# Side-Chain Replacements in a Nanobody Against an Imm1 Family Immunity Protein

## The target and its site

The target is an Imm1 family immunity protein from *Streptomyces*, possibly a single domain of it. Immunity proteins typically protect bacteria from toxins made by themselves or their kin.

Target sequence: MVGEDGEHVESVLSVGVNSESGYGALIWWCEDASVERVAAAAGVEVAEHVWVSVNPSPPDRDPKVTSDPWCPSYFDRISALPLTEIRAAVEEYFRTGDGLRPSGIEWAKGNFNGEFYSDGK

The site is mixed in character. Trp29 and Val50 lie on strands, and Trp70, Cys71, Pro72 and Phe112 on loops; together they offer apolar and aromatic surface. Acidic groups interrupt it: Asp32 and Glu48 on helices, Asp68 on a loop. Val35 (helix) and His49 (loop) complete the main contacts.

The binder is a nanobody, numbered sequentially along the chain shown rather than by an antibody scheme.

Starting binder sequence: QVQLVETGGGLVQAGGSLRLSCVASGGDSSILKMGWFRQAPGKERDFVAGIRWSGGNTYYQDSVKGRFTISRDNAKNTVYLQMNSLKPEDTAVYYCKAAVRSPKYPGLPRDVWGRGTLVTVSS

This is the structural model for those sequences.
């Protein structure tokens, strides 16, 4: 099931790209209405948080991937993946159509602005 | 739940100034950031300026940098857009947007839009 609120999307996959550096990064979260379905499929922790991509072999220099169109902060360089991996993840997301996080990459808890989650101690 | 109400739009001559206000009310939500978007006739809604609620970091579209200033009043849950040196190209419906914590699932964001306020800049 895809599309909601005019779009009725169960989840959001937000994609940042810097074609000059050759890197991108991803943010994923599910919509409120889908939390129970996602929790059943992937776990409560996954369903109730925002997730950002992780590159286990990150570039040495910050590739300056912007995190969303209206908030031009940058993803951490540790989130940045080669565009081939970004393309593969996006293709999986649309191919499976189940709205879950693409399985071919690693994810860490984050925020909707693309930053890694910081415990608000 | 959360509702956004914009005020301050109107008709102004080129070179003039306007100040828009957006008040967030309702719900138990925590504001994460607020911002302004605009939509000219026949165009898509475009980002104008944003402000992070914690820390107060601001962001601007290049075309308004130096002319527009976004600011906030946390006690009133209000964001402002001071628009100076207005040009006819700034004519648009201006929308307030907020990203807030979901009331039911506080780890998730939720976007909220205002109804918009019309700004007309005449030459």
């Amino acid at each position: 099931m895809v599309g909601e609120d005019g779009e009725h999307v169960e989840s959001v996959l937000s994609v940042g790209v810097n074609s000059e550096s050759g890197y991108g990064a991803l943010i994923w979260w599910c919509e409120d209405a889908s939390v129970e379905r996602v929790a059943a499929a992937a776990g409560v922790e996954v369903a109730e948080h925002v997730w950002v991509s992780v590159n286990p072999s990150p570039p040495d220099r910050d590739p300056k991937v912007t995190s969303d169109p209206w908030c031009p902060s940058y993803f951490d360089r540790i989130s940045a993946l080669p565009l081939t991996e970004i393309r593969a993840a996006v293709e999986e997301y649309f191919r499976t159509g189940d709205g879950l996080r693409p399985s071919g990459i690693e994810w860490a808890k984050g925020n909707f602005n693309g930053e890694f989650y910081s415990d608000g101690k | 739940q959360v509702q956004l109400v914009e005020t301050g739009g109107g008709l102004v001559q080129a070179g003039g100034s306007l100040r828009l206000s957006c008040v967030a009310s309702g719900g138990d939500s925590s504001i994460l950031k607020m911002g302004w978007f605009r939509q000219a006739p026949g165009k898509e809604r475009d980002f104008v300026a944003g402000i992070r609620w914690s820390g107060g970091n601001t962001y601007y579209q290049d075309s308004v940098k130096g002319r527009f200033t976004i600011s906030r009043d946390n006690a009133k849950n209000t964001v402002y857009l001071q628009m100076n040196s207005l040009k006819p190209e700034d004519t648009a419906v201006y929308y307030c947007k907020a990203a807030v914590r979901s009331p039911k699932y506080p780890g998730l964001p939720r976007d909220v839009w205002g109804r918009g306020t019309l700004v007309t800049v005449s030459s």

In the starting model, CDR1 places binder Lys33 in a salt bridge with target Asp68 and Leu32 against Phe112. CDR2 contributes Tyr59, over Cys71 and Pro72. CDR3 supplies most of the rest, with Tyr105, Leu108 and Pro109 at its centre, while framework Phe37 and Phe47 lie against Trp70. Structures and outcomes alike are a prediction model's view of the interface, not laboratory measurements.

## A99L and R110K

The first candidate carries two CDR3 replacements, A99L and R110K. Computed binding goes down, and the starting design remains the best design so far. Binder Ala99 touches target Phe112, whereas Arg110 has no steady partner. The model finds no dependable placement for either new side chain, and the old contacts do not explain the loss.

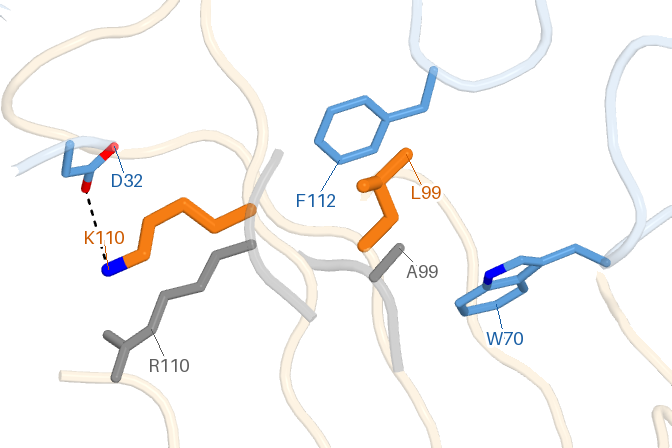
Binder replacements A99L and R110K near target Asp32, Trp70 and Phe112, with old side chains in gray, new ones in orange and target residues in blue. Each close-up shows one of several predicted models, with close polar atoms joined by dashes; the text follows the consensus of the predictions, so the two can differ.

## V100F and P109F

Next come V100F and P109F, both in CDR3 of the starting design. The modelled interface deteriorates sharply, so the starting design is kept. Val100 makes no steady contact, but Pro109 rests on target Trp29, Val50 and Phe112. Phenylalanine is apolar like the surface it would face, so the contacts offer no clear reason for the result.

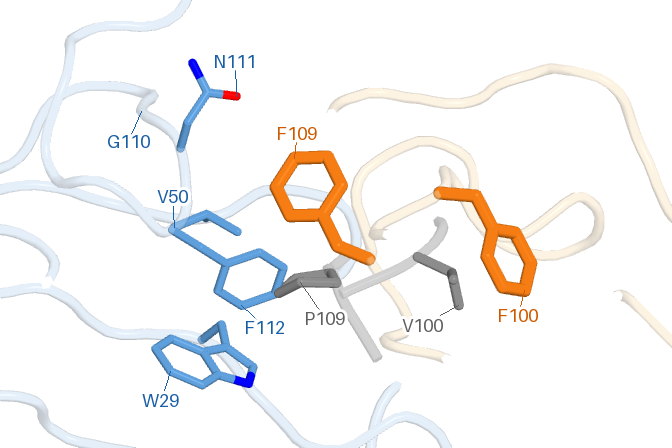
Binder replacements V100F and P109F, with target Trp29, Val50, Gly110, Asn111 and Phe112.

## K33I, Y105F, L108V and P109I

This candidate combines K33I in CDR1 with Y105F, L108V and P109I in CDR3. Computed binding falls a long way, and the starting design stays in place. Lys33 pairs with target Asp68, Tyr105 covers Asp32, Val35 and Glu48, and Leu108 meets Trp29, Glu48 and His49. None of the four new residues is placed reliably. Uncharged isoleucine cannot replace the salt bridge, which may be part of the cost.

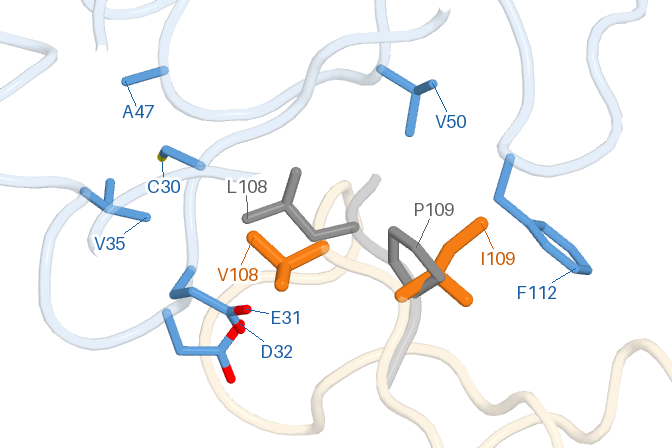
Binder replacements L108V and P109I laid onto the earlier design's pose, with target Cys30, Glu31, Asp32, Val35, Ala47, Val50 and Phe112.

## G107N and P109F

Here G107N joins P109F, again on the starting design. The modelled interface is far worse, and nothing is carried forward. Gly107 only grazes target Glu48, His49 and Val50, while Pro109 has firmer contacts with Trp29, Val50 and Phe112. With neither new side chain confidently positioned, the cause stays open.

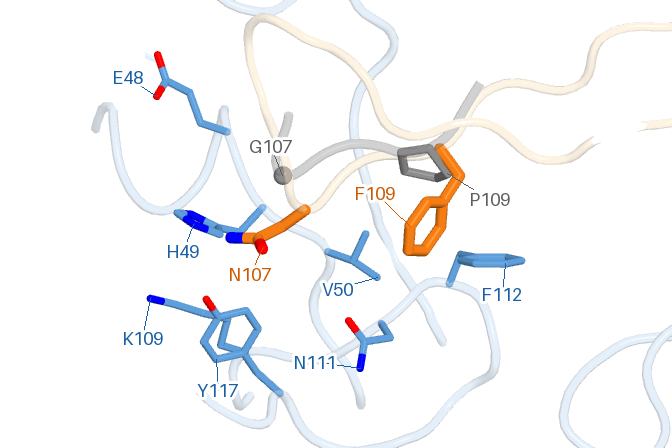
Binder replacements G107N and P109F laid onto the earlier design's pose, with target Glu48, His49, Val50, Lys109, Asn111, Phe112 and Tyr117.

## M34I, K97D, L108F and P109G

M34I in CDR1 is tried with K97D, L108F and P109G in CDR3. Computed binding drops heavily; the starting design holds. Met34 has only marginal contact with target Trp70, against which Lys97 lies more fully. Replacing Pro109 with glycine removes a side chain that covers Trp29, Val50 and Phe112, a plausible contribution to the loss, though four changes arrive together.

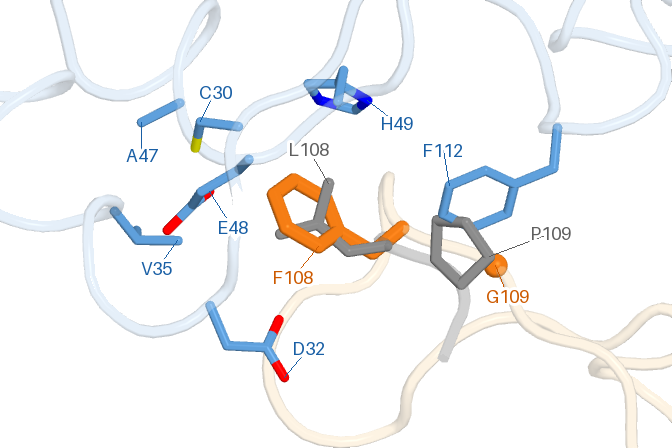
Binder replacements L108F and P109G, with target Cys30, Asp32, Val35, Ala47, Glu48, His49 and Phe112.

## P109F and R110K

This candidate pairs P109F with R110K. The result is a large decline in computed binding, leaving the starting design as the reference. Pro109 has its apolar contacts to lose, but Arg110 has no steady one, and lysine preserves its positive charge. The contacts do not account for so large a fall.

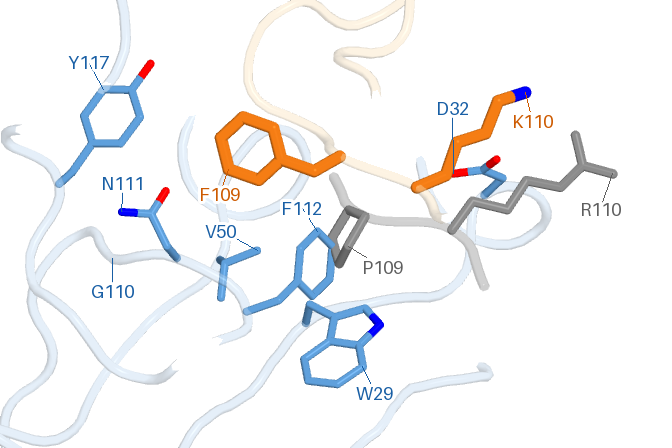
Binder replacements P109F and R110K, with target Trp29, Asp32, Val50, Gly110, Asn111, Phe112 and Tyr117.

## M34Y, A99K, S102H and Y105D

M34Y in CDR1 is combined with A99K, S102H and Y105D in CDR3. The modelled interface deteriorates greatly, and the starting design is retained. Ser102 hydrogen-bonds to target Asp32, and Tyr105 lies over Asp32, Val35 and Glu48. Y105D would bring negative charge towards two acidic target residues, so repulsion is a likely factor, not an isolated one.

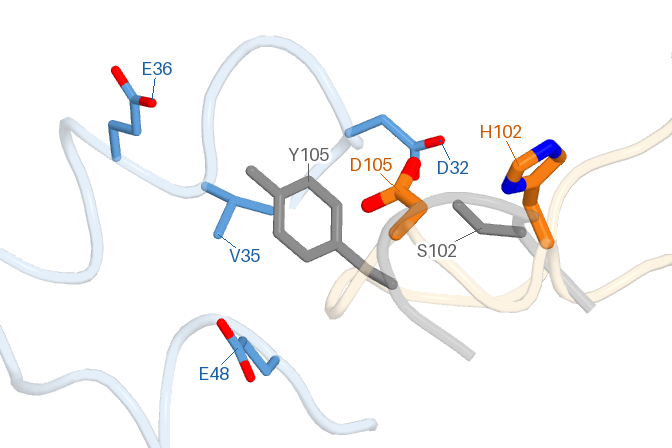
Binder replacements S102H and Y105D laid onto the earlier design's pose, with target Asp32, Val35, Glu36 and Glu48.

## K33R, R52S, G107L and P109D

Four replacements span the three CDRs: K33R, R52S, G107L and P109D. Computed binding goes down by a wide margin, so the starting design stands. K33R keeps the positive charge facing target Asp68, and Arg52 makes only slight contact with Asn113 and Glu115. P109D looks more disruptive, since it would set a charge among Trp29, Val50 and Phe112, though its share of the loss is unknown.

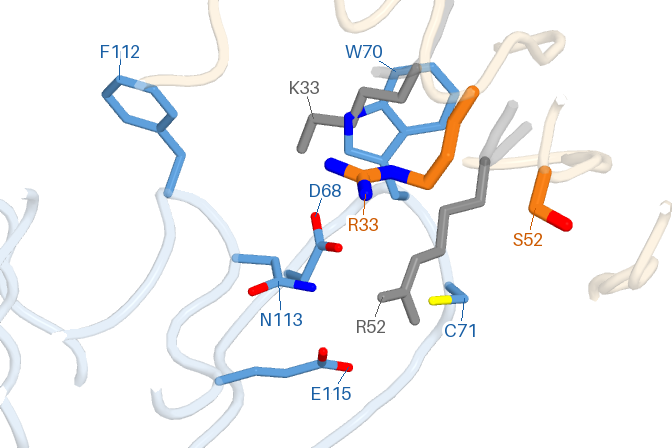
Binder replacements K33R and R52S, with target Asp68, Trp70, Cys71, Phe112, Asn113 and Glu115.

## Y59W, Y105F, G107P and L108R

Y59W in CDR2 accompanies Y105F, G107P and L108R in CDR3. The modelled interface is again far poorer than that of the starting design, which is kept. Tyr59 touches target Cys71 and Pro72; Leu108 covers Trp29 and also meets Glu48 and His49. Arginine at 108 could attract Glu48, but it would put a charge where leucine gives apolar cover, which may weigh more.

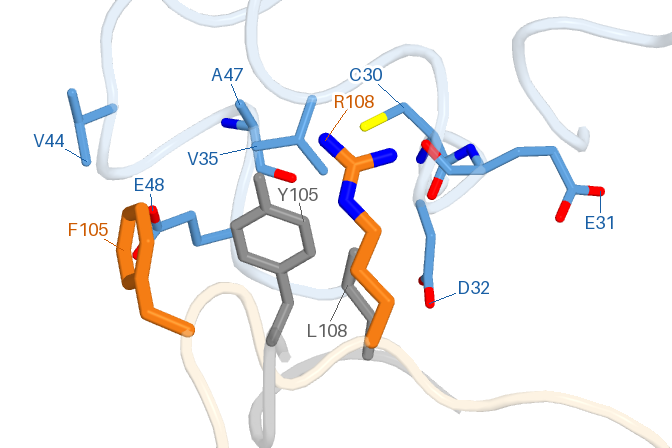
Binder replacements Y105F and L108R laid onto the earlier design's pose, with target Cys30, Glu31, Asp32, Val35, Val44, Ala47 and Glu48.

## G107D and P109L

G107D and P109L are introduced together in CDR3. Computed binding declines severely, and the starting design remains unbeaten. P109L keeps an apolar side chain near target Trp29, Val50 and Phe112. G107D, by contrast, would add negative charge close to Glu48, a possible source of repulsion. Neither residue receives a trustworthy position.

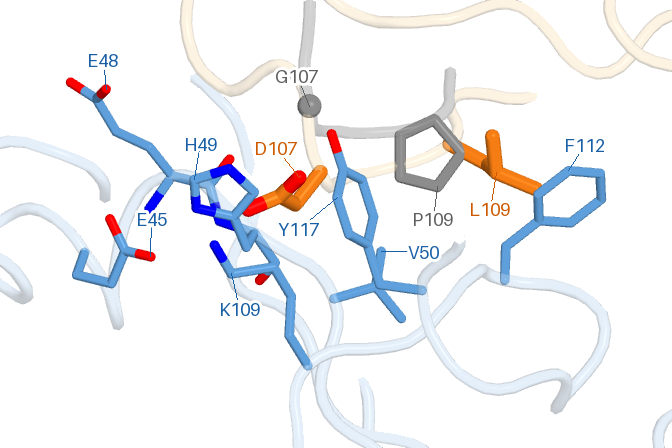
Binder replacements G107D and P109L laid onto the earlier design's pose, with target Glu45, Glu48, His49, Val50, Lys109, Phe112 and Tyr117.

## A99L, G107N, P109F and D111Y

This candidate gathers A99L, G107N, P109F and D111Y, all in CDR3. Computed binding goes up, and it replaces the starting design as the best design so far. Leu99 reaches target Trp29 as well as Phe112. Asn107 hydrogen-bonds to His49, and Phe109 keeps its predecessor's contacts while its backbone hydrogen-bonds to Trp29. Tyr111, where aspartate had no steady partner, now lies against Val12, Trp29 and Trp70.

Arg110 also gains contact with Asp32, while Lys33 loses Phe112. The added apolar and aromatic contact probably helps, but the gain belongs to the set: G107N with P109F alone fared far worse.

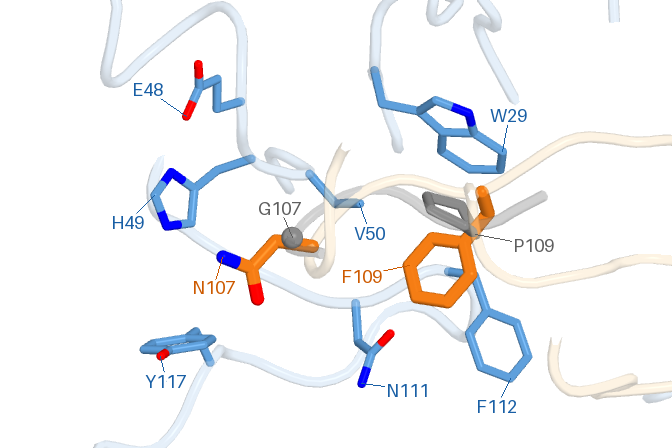
Binder replacements G107N and P109F, with target Trp29, Glu48, His49, Val50, Asn111, Phe112 and Tyr117.

## G50S and L99R

On this new best, G50S in CDR2 is paired with L99R in CDR3. Computed binding goes down, and the pair is not carried forward. There are real gains: the Ser50 side chain hydrogen-bonds to the backbone of target Trp70, and Arg99 forms a salt bridge with Asp68. Yet position 99 gives up Trp29, Leu108 also loses Trp29, and Arg110 loses Asp32. The new polar contacts probably do not repay the lost cover on Trp29.

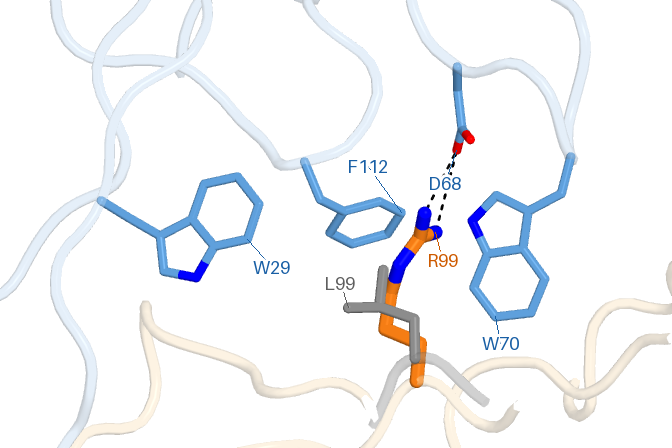
Binder replacement L99R, with target Trp29, Asp68, Trp70 and Phe112.

## L32F and Y105N

L32F in CDR1 and Y105N in CDR3 come next. The modelled interface deteriorates markedly, so the best design so far is unchanged. Leu32 rests on target Phe112, and Tyr105 covers Asp32, Val35 and Glu48. Asparagine is smaller and lacks the aromatic ring, so it would probably cover less of that patch; the effect of L32F cannot be separated.

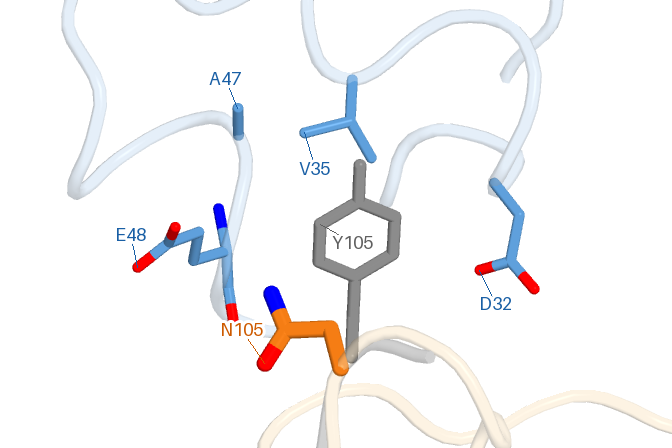
Binder replacement Y105N, with target Asp32, Val35, Ala47 and Glu48.

## S29F, K33P, N107P and R110K

S29F and K33P in CDR1 are joined by N107P and R110K in CDR3. Computed binding collapses relative to the best design so far, which is retained. Ser29 has no steady contact, but Lys33 holds its salt bridge with target Asp68, Asn107 its hydrogen bond to His49, and Arg110 its contact with Asp32. Proline at 33 has no charge to offer Asp68, one likely reason among several possible.

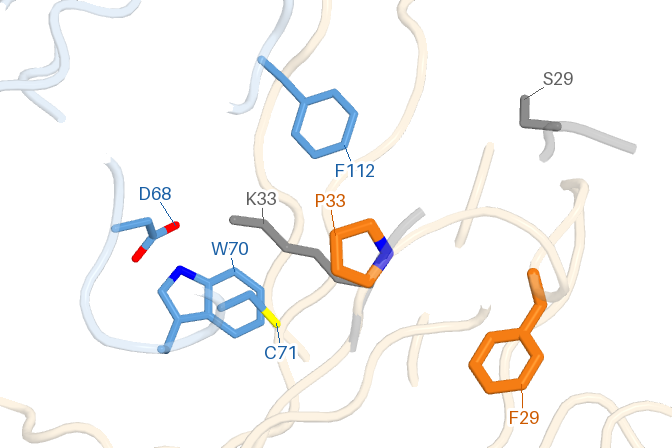
Binder replacements S29F and K33P laid onto the earlier design's pose, with target Asp68, Trp70, Cys71 and Phe112.

## L32I and G55D

L32I in CDR1 is tested with G55D in CDR2. The modelled interface improves, and this candidate becomes the best design so far. Ile32 keeps the contact with target Phe112 that Leu32 had, as suits two apolar side chains of equal size. Residue 55 has no steady target contact before or after. The contacts therefore show what is preserved, not why the prediction rises.

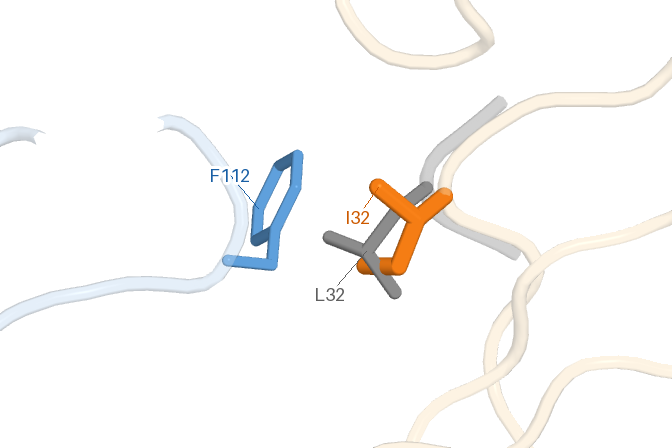
Binder replacement L32I, with target Phe112.

## G50R, Y59H, Y105N and Y111L

G50R and Y59H in CDR2 are combined with Y105N and Y111L in CDR3. Computed binding falls steeply, and the previous best is kept. Tyr59 now covers target Trp70, Cys71 and Pro72, while Tyr111 lies against Val12, Trp29 and Trp70. Leucine at 111 stays apolar but gives up the aromatic ring facing two tryptophans, which may contribute.

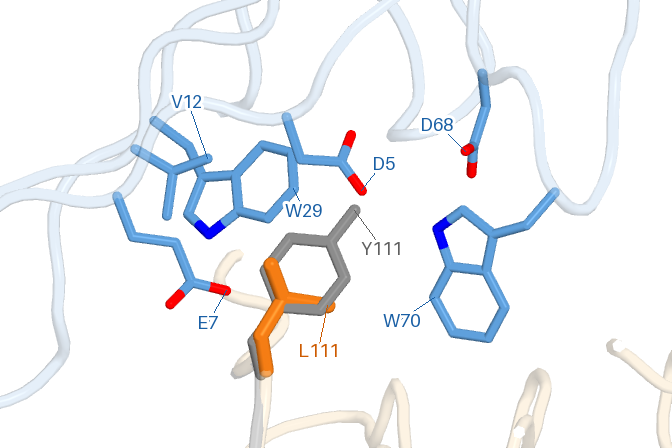
Binder replacement Y111L laid onto the earlier design's pose, with target Asp5, Glu7, Val12, Trp29, Asp68 and Trp70.

## K97R, Y105I, F109Y and R110F

This candidate changes CDR3 alone, through K97R, Y105I, F109Y and R110F. The modelled interface becomes far worse, and the best design so far stands. K97R preserves charge and F109Y preserves an aromatic ring. R110F, however, removes the positive charge beside target Asp32, a plausible but unisolated cost.

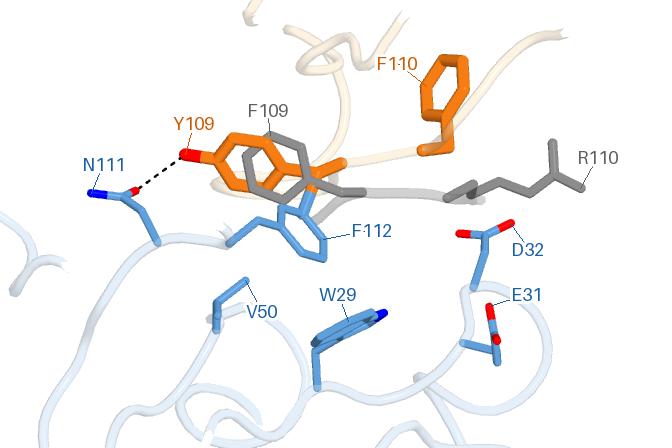
Binder replacements F109Y and R110F, with target Trp29, Glu31, Asp32, Val50, Asn111 and Phe112.

## K33W, G35I, L108R and R110K

K33W and G35I in CDR1 accompany L108R and R110K in CDR3. Computed binding drops sharply, and none of the four is kept. Gly35 barely meets target Trp70, but Lys33 both lies on Trp70 and Cys71 and pairs with Asp68. Tryptophan could offer aromatic contact there, yet not the charge, which may be part of the loss.

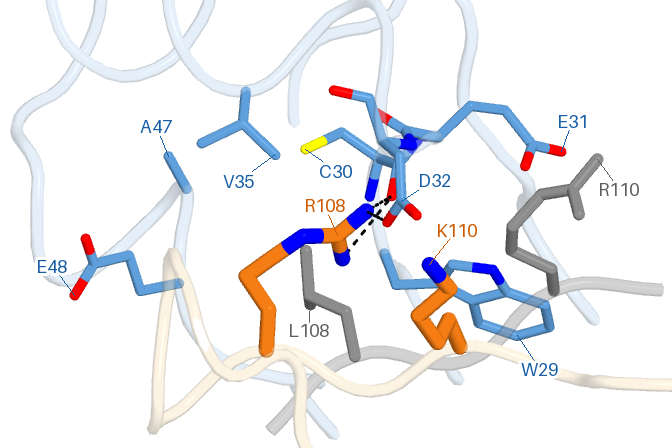
Binder replacements L108R and R110K, with target Trp29, Cys30, Glu31, Asp32, Val35, Ala47 and Glu48.

## The overall best design

The overall best is the candidate that added L32I and G55D to A99L, G107N, P109F and D111Y. Its computed binding is far higher than that of the starting design, and its interface is modelled with moderate confidence.

Final binder sequence: QVQLVETGGGLVQAGGSLRLSCVASGGDSSIIKMGWFRQAPGKERDFVAGIRWSDGNTYYQDSVKGRFTISRDNAKNTVYLQMNSLKPEDTAVYYCKALVRSPKYPNLFRYVWGRGTLVTVSS

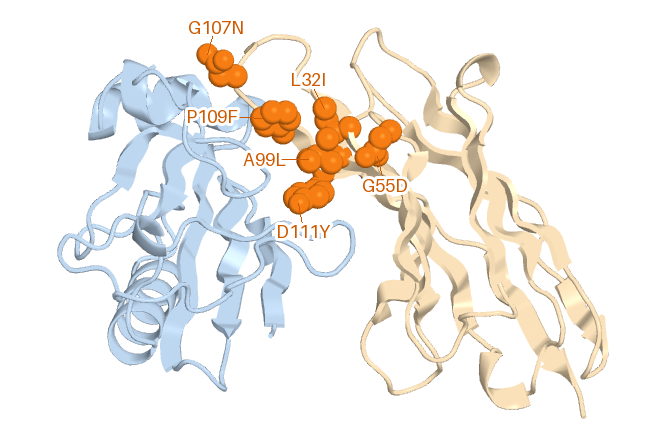
The whole final complex, with the target in pale blue, the binder in pale orange and the side chains that differ from the start as orange spheres.

## What this target wants from a binder

The predictions favor a CDR3 that covers target Trp29, Val50 and Phe112 with apolar and aromatic side chains. Leucine at 99, phenylalanine at 109 and tyrosine at 111 do so together in the best design. They are best treated as a set with Asn107, which hydrogen-bonds to His49, because A99L, G107N and P109F each also appear in candidates that fared worse. At 108, leucine is favored: valine, phenylalanine and arginine all occur only in far worse combinations.

Around the acidic residues, the predictions favor keeping Lys33 opposite Asp68, Ser102 and Arg110 near Asp32, and Tyr105 over Asp32, Val35 and Glu48. Charge alone is not a sufficient guide, since candidates with K33R or R110K also fail. Nor is an aromatic ring at 105, since one with Y105F does too. Tyr59 and Lys97 are likewise best left in place over Trp70. At 32, isoleucine or leucine suits Phe112.

What to avoid, on these predictions, is negative charge near Asp32 and Glu48, charge within the apolar patch, and trading cover on Trp29 for a new salt bridge. Most replacements were tried in company, so these are preferences for whole combinations more than verdicts on single residues.